A binder at this site on the calcium-binding protein faced a mixed chemical problem. Nonpolar side chains lay among charged groups and polar backbone, on a surface built mostly from strands and bordered by a helix and a loop. Covering nonpolar surface is generally favorable, but any polar group stripped of water along the way needs a new partner.

The target sequence was: MGVLDTAELEAMIEEATVDAYKDDEQLTGLFTMLEEHLGLPFTTAVLGVEITVDGIDLTPDGRIVALCSRGGMRQSIGILELPLPSSAPEGAEWIEAYRHWAG

The binder, a 122-residue nanobody, started as: ELQLVESGGGLVQAGGSLTVSCAASGFTISDYSMGWSRQAPGKERELVAGITSSGRTNYADTVKGRFTISRDNAKNTLYLQMNSLKPEDTAMYYCARGEGLYTLKIGEFAYWGQGTQVTVSG

The predicted pose of the binder on its target:
């Protein structure tokens, strides 16, 4: 698999942030692209423990979080801190666009 | 600290109306997705209505056109207006808060109140 170059990531960000001028509006645009394109649910491993990512949300303090579960336990993890599985989910490039936008 | 306190439940005749309320404390209600769920005896809890921080709403098919979710940000209070009530609406009604701004699926709500009983006779 290839790594998206900077121009590709910036074009994705521009698409996600059309008509969005403030950081919070731009973040909402990136969240919307993730919500539309990210293949959910998917599994990944955190510290060697397999978890399911069931959804995403945007927190009031301005982070996109993965809504994770294992068994009956639920926890949110910032999506930029989430290790991706070796077989990346559909739309994972939008996580990389968000990472690039966030700096 | 974080609390969700439901009120306004009661006994009502079929065809009637009722409003239930949820007073929230420990957080600002407009910063989070909020919802109402219900659980009838012997049934699984189901999401009845949800509202995102931006005001986008979602309703279960069984209540569309009859129930309206709303909030009063100044009072930090969530409401469910229930019209044209049917006996099958009888349930304990629970207020819920999500982890973020947009969650509207029952399995994604993290915080719940104690519930208020709505009983529809006739």
């Amino acid at each position: 698999m290839g790594v998206l170059d900077t121009a590709e990531l910036e074009a994705m960000i521009e698409e996600a942030t059309v008509d969005a001028y403030k950081d919070d509006e731009q973040l909402t645009g990136l969240f919307t692209m993730l919500e539309e394109h990210l293949g959910l649910p998917f599994t990944t491993a955190v510290l060697g423990v397999e978890i399911t990512v069931d959804g995403i949300d945007l927190t009031p303090d301005g982070r996109i979080v993965a809504l994770c579960s294992r068994g009956g336990m639920r926890q949110s993890i910032g999506i930029l801190e989430l290790p991706l599985p070796s077989s990346a989910p559909e739309g994972a490039e939008w996580i990389e666009a968000y990472r690039h936008w966030a700096g | 600290e974080l609390q969700l306190v439901e009120s306004g439940g009661g006994l009502v005749q079929a065809g009637g109306s009722l409003t239930v309320s949820c007073a929230a404390s420990g957080f600002t209600i407009s910063d989070y997705s909020m919802g109402w769920s219900r659980q009838a005896p012997g049934k699984e809890r189901e999401l009845v209505a949800g509202i995102t921080s931006s005001g986008r709403t979602n309703y279960a098919d069984t209540v569309k056109g009859r129930f309206t979710i709303s909030r009063d940000n100044a009072k930090n209070t969530l409401y469910l207006q229930m019209n044209s009530l049917k006996p099958e609406d009888t349930a304990m009604y629970y207020c819920a808060r999500g982890e973020g701004l947009y969650t509207l699926k029952i399995g994604e709500f993290a915080y719940w109140g104690q519930g208020t009983q709505v009983t529809v006779s006739g």

All structures and effects on binding were computed, not measured, and may be mistaken. Numbering runs sequentially along each chain and follows no antibody scheme. Each candidate was made from and compared with the template, meaning the best design up to that point.

In the starting model, binder D31 and Y32 in CDR1 rested on target P60. In CDR3, the backbone of L101, Y102 and T103 hydrogen-bonded to target D57, while E99 and E108 lay against target L67.

The Y32L candidate ranked lower than the starting template. Binder Y32 had leaned on P60 in the target's loop, and with leucine there the nanobody could not be placed reliably. Aromatic rings stack well on proline, so the loss of that flat face was a plausible cause.

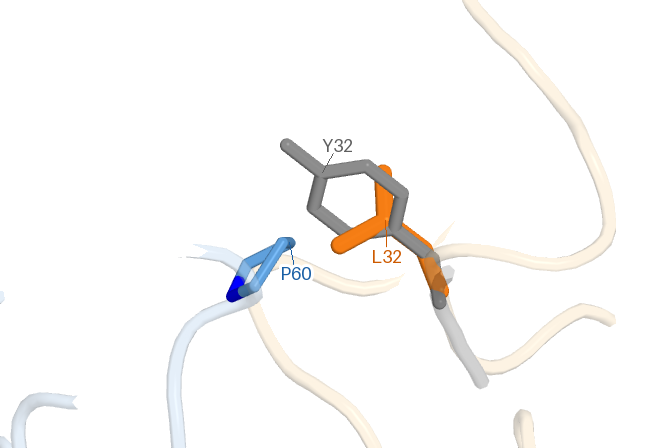
Y32L beside target P60, with the old side chain in gray, the new one in orange and the target in blue. The close-ups each come from a single predicted structure, whose polar contacts are dashed; the discussion ignores those that don't recur across predictions.

With E99D+G100R in CDR3, predicted affinity decreased. Binder E99 had packed on target L67, and G100 had only grazed the target from D57 to P60. No dependable pose emerged. A shorter acid might have lost its reach, or arginine might have crowded the loop, but the effects could not be separated.

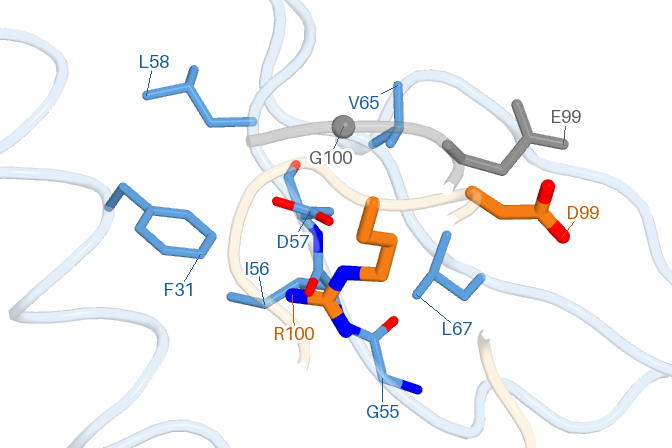
E99D+G100R laid onto the template's pose, near target residues including D57, L58 and L67.

S33R, in CDR1, was predicted to bind worse. The binder's serine had made only glancing contact with target D57. Although arginine can pair with aspartate, the model settled on no clear arrangement, perhaps because there was too little room for so long a side chain.

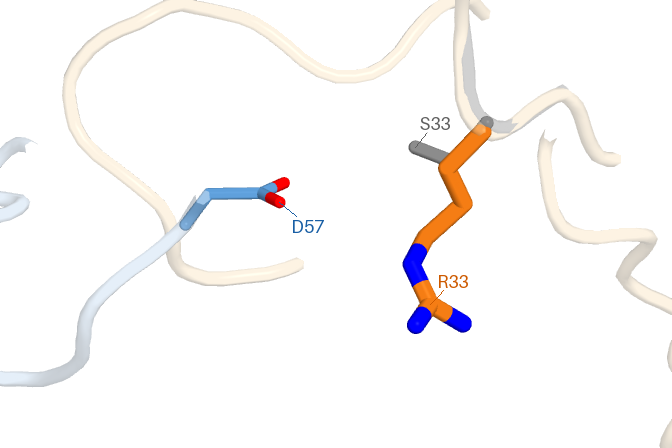
S33R laid onto the template's pose, with target D57.

The replacement Y102S was expected to give a weaker binder. The ring of binder Y102 had covered target F31, in a helix, and L58, in a strand, while its backbone bonded to target D57. The candidate's pose was uncertain, but serine was probably too small and polar to cover that hydrophobic pair.

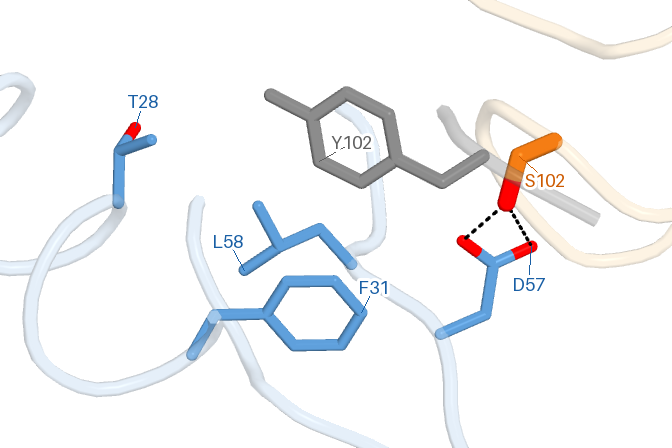
Y102S with target T28, F31, D57 and L58.

T103V ranked below the template. Binder T103 had hydrogen-bonded to target D57 through both backbone and side chain, and the valine version yielded no trustworthy complex. Valine has nearly the same shape but would offer the carboxylate a methyl in place of a hydroxyl, which was likely a poor exchange.

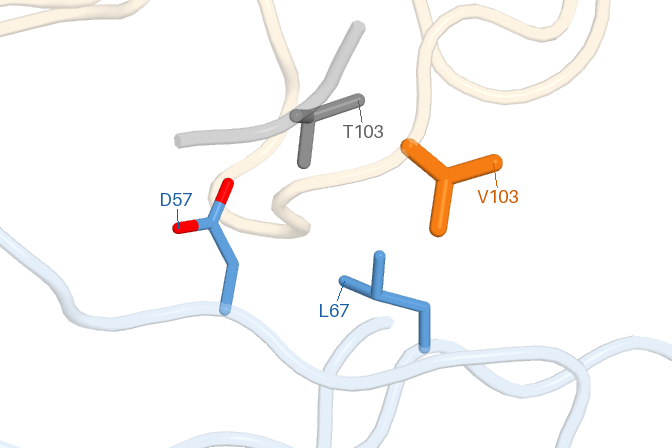
T103V laid onto the template's pose, with target D57 and L67.

Predicted affinity fell with D31F+L101I. Binder D31 had touched target P60, while L101 had packed on target L58 and P60 and used its backbone to bond with D57 and the backbone of L58. Isoleucine branches closer to the main chain and might have disturbed that pairing. With no reliable pose, however, the new phenylalanine in CDR1 could equally have been responsible.

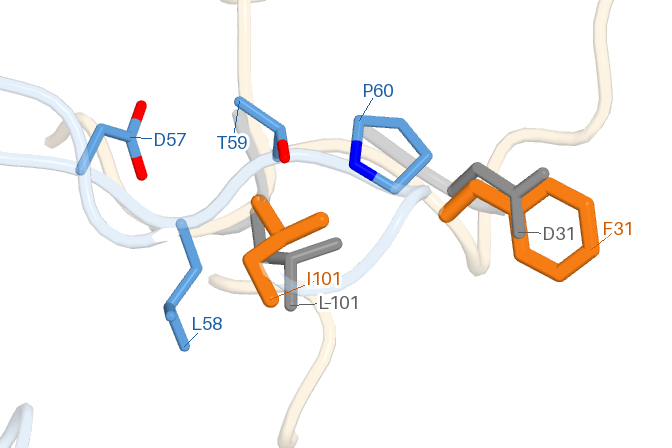
D31F+L101I with target D57, L58, T59 and P60.

The G100N candidate was predicted to bind worse. Binder G100 had skimmed target residues D57 to P60, just ahead of the hydrogen-bonded stretch of CDR3, and asparagine left the docking unresolved. Glycine fits tight spaces and allows unusual backbone angles, and either property may have mattered here.

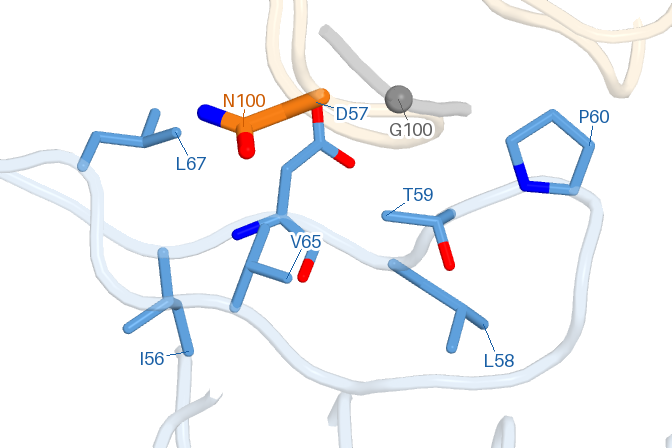
G100N laid onto the template's pose, with target I56 through P60, V65 and L67.

With T103S+E108W, predicted affinity increased, and the candidate became the template. Where binder E108 had reached only target L67, tryptophan spread across L67, C68, R74 and Q75. Binder S103 kept the backbone bond to target D57 and lay against it, but lacked threonine's side-chain bond. Elsewhere, binder E99 gained a hydrogen bond to target S76, L101 lost its packing on target L58, and the G107 backbone lost its bond to target R74.

A broad indole ring suits a surface made of leucine and the aliphatic stems of longer polar residues. That made W108 the likelier source of the gain, although this candidate tested only the pair.

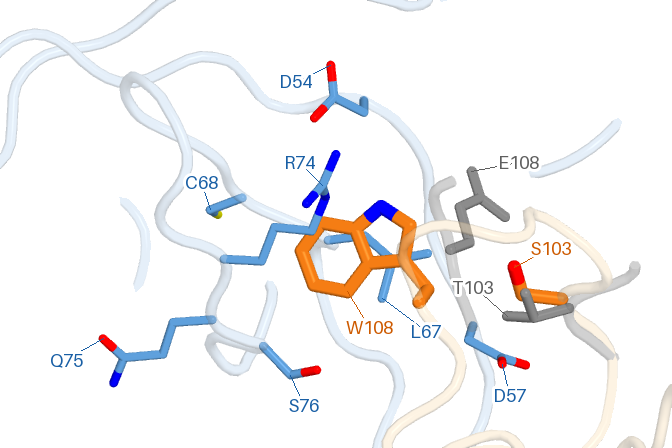
T103S+E108W with target residues including D57, L67, C68, R74 and Q75.

Y102W ranked lower than this new template. The binder's tyrosine had sat on target F31 and L58, and tryptophan produced no convincing pose. Since serine had also fared worse, the patch seemed to suit a ring of about tyrosine's size.

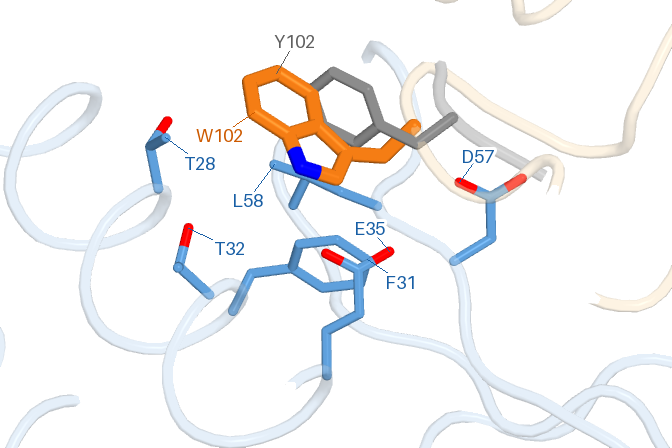
Y102W with target residues including F31, D57 and L58.

Y32E was expected to be a far weaker binder. It replaced the binder's ring on target P60 with a flexible, charged side chain, and the complex could no longer be modelled with confidence. Proline offers a carboxylate no partner, and together with Y32L the result suggested a preference for an aromatic face there.

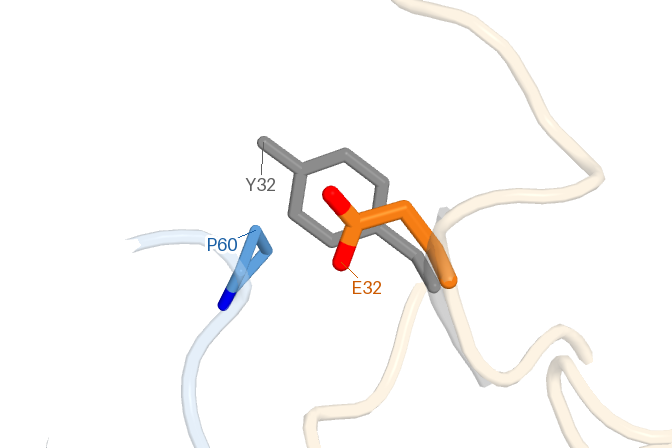
Y32E laid onto the template's pose, with target P60.

The S33A candidate was predicted to bind better and was carried forward as the template. Neither serine nor alanine at this CDR1 position held a consistent contact with the target, though binder L101 regained its packing on target L58. Direct contacts at position 33 did not explain the gain. A small nonpolar residue may have helped seat CDR3 where the much larger arginine could not.

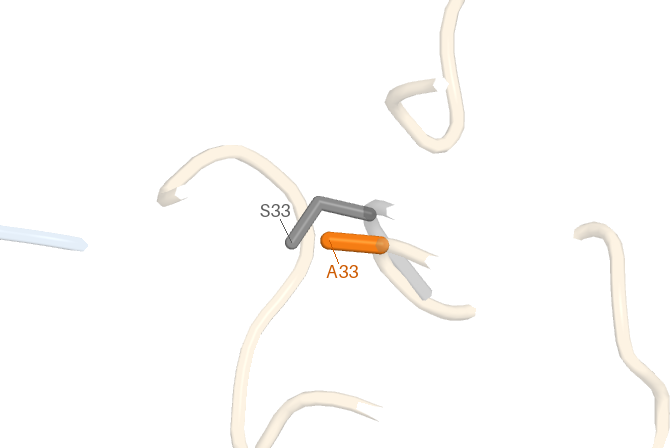
S33A on the binder, with no target residue close enough to be drawn.

Predicted affinity dropped sharply with G100I. The binder's glycine had still been brushing target D57 through P60, and isoleucine gave no credible placement. As with asparagine, the likely reading was that this point in the loop lacked either the room or the backbone geometry for such a side chain.

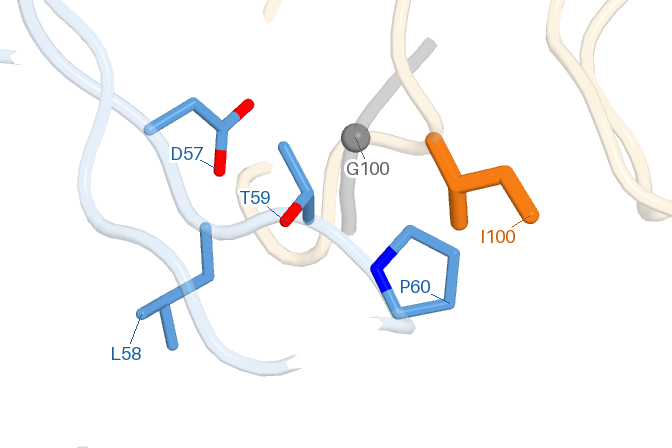
G100I with target D57, L58, T59 and P60.

S103A ranked about level with the template, which kept its serine. Binder A103 preserved the backbone hydrogen bond to target D57 and rested against that residue. The serine hydroxyl had apparently contributed little, consistent with its having made no bond to the target.

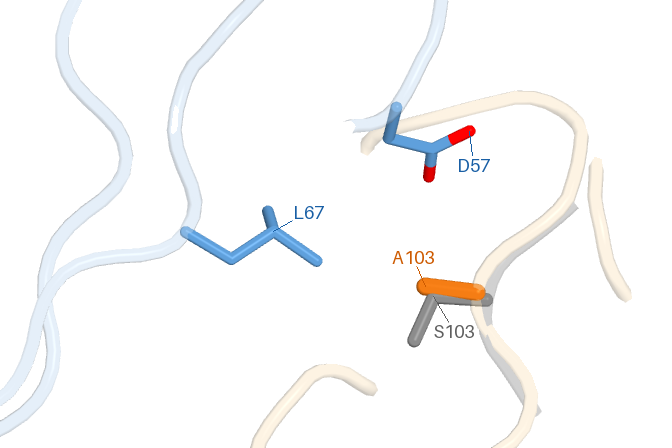
S103A with target D57 and L67.

S103T was predicted to bind far better, and the template took back the starting residue at this position. Binder T103 retained the backbone bond to target D57, added a side-chain bond to it and packed against target L67. Threonine's methyl plausibly filled space while its branching held the hydroxyl toward the carboxylate, a combination that serine, alanine and valine could not offer. The result also suggested that T103S+E108W had advanced in spite of its serine.

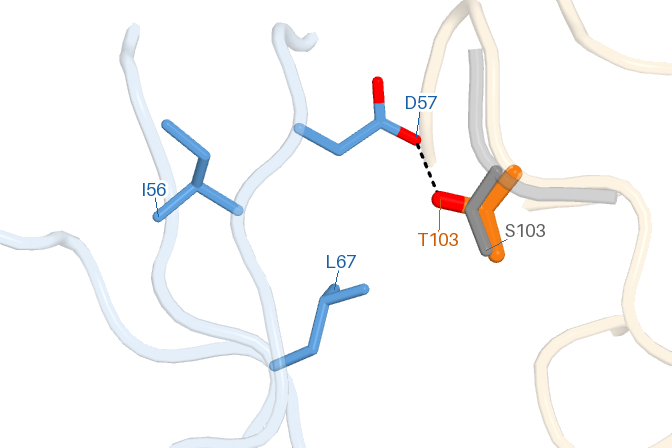
S103T with target I56, D57 and L67.

T103N lowered predicted affinity. Binder N103 still touched target L67 and bonded to D57 through its backbone, but the side-chain hydrogen bond was gone. Polarity alone seemed insufficient, probably because the longer amide put its donor in a less useful place.

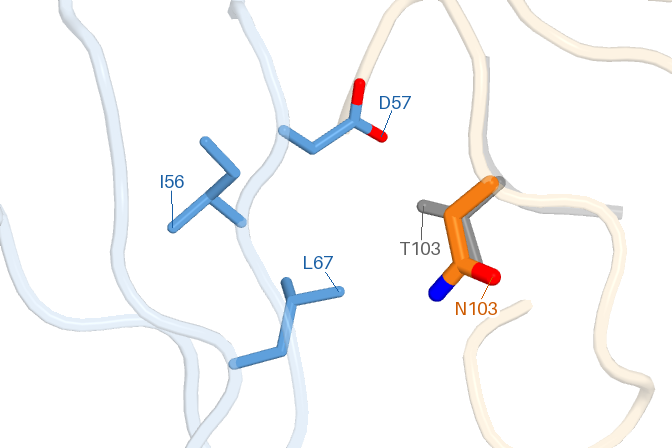
T103N with target I56, D57 and L67.

The G107L+W108M candidate ranked far lower. Binder G107 had lightly touched target R74, and W108 had covered target L67, C68, R74 and Q75, whereas neither new residue kept a stable contact. Binder E99 picked up contacts with target L67 and S76, including a hydrogen bond to the latter, while L101 came away from target T59. Losing the indole was a likely cost, but its share could not be separated from that of replacing the glycine.

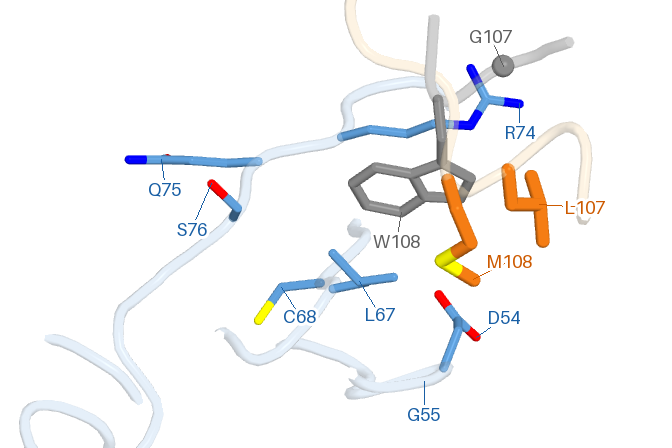
G107L+W108M with target residues including L67, C68, R74 and Q75.

W108Y was expected to make a weaker binder. Binder Y108 still lay on target L67, R74 and Q75, and it traded packing on C68 for a hydrogen bond to that residue's backbone. The new bond apparently did not repay the loss of ring area.

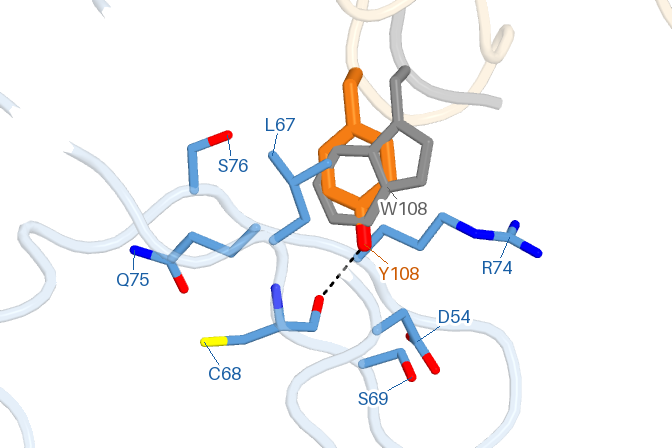
W108Y with target residues including L67, C68, R74 and Q75.

With W108Q, the nanobody was predicted to bind far worse. Of tryptophan's packing partners, glutamine kept only target L67, and it bonded to the backbone of target D54. Hydrogen bonds also appeared between binder T103 and the backbone of target I56, and between the binder's G107 backbone and target R74. Such bonds must compete with water, which may explain why they did not substitute for broad aromatic packing.

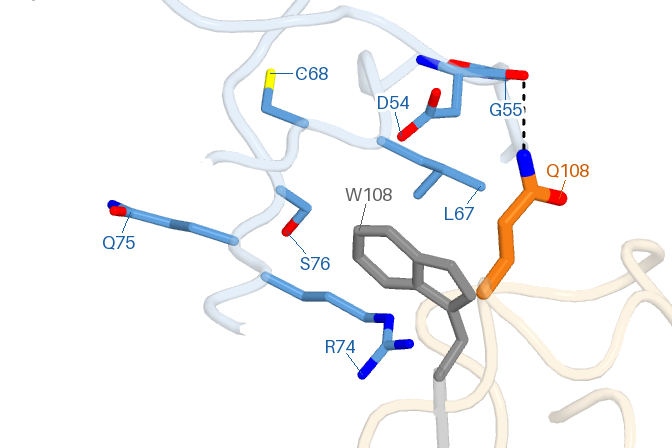
W108Q with target residues including D54, L67, C68, R74 and Q75.

The best design overall carried S33A+E108W relative to the start, and its sequence was: ELQLVESGGGLVQAGGSLTVSCAASGFTISDYAMGWSRQAPGKERELVAGITSSGRTNYADTVKGRFTISRDNAKNTLYLQMNSLKPEDTAMYYCARGEGLYTLKIGWFAYWGQGTQVTVSG

It ranked far higher than the starting design, and its interface was predicted with moderate confidence.

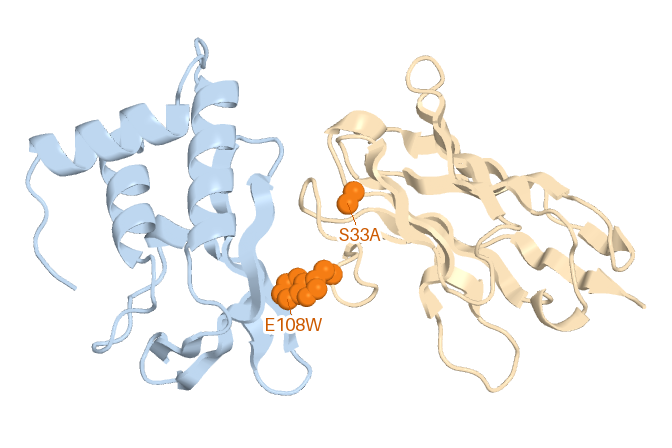
The whole final complex, with the target in pale blue, the binder in pale orange and the side chains changed by S33A+E108W as orange spheres.

Taken together, the predictions favored a binder whose CDR3 backbone at positions 101 to 103 hydrogen-bonded to target D57, with L101 also pairing with the backbone of target L58 and packing along L58, T59 and P60. They favored tyrosine at 102 over target F31 and L58, and threonine at 103 to bond with target D57 while touching L67. At binder position 108, tryptophan gave the preferred cover for target L67, C68, R74 and Q75, with tyrosine a weaker option. In CDR1, they favored tyrosine at 32, resting with D31 on target P60, and a small alanine at 33.

On the binder, the predictions argued against adding bulk at G100, putting arginine at 33, removing the ring at 32, shrinking or enlarging Y102, replacing T103 even with a close relative, and giving up the broad ring at 108 in return for extra hydrogen bonds.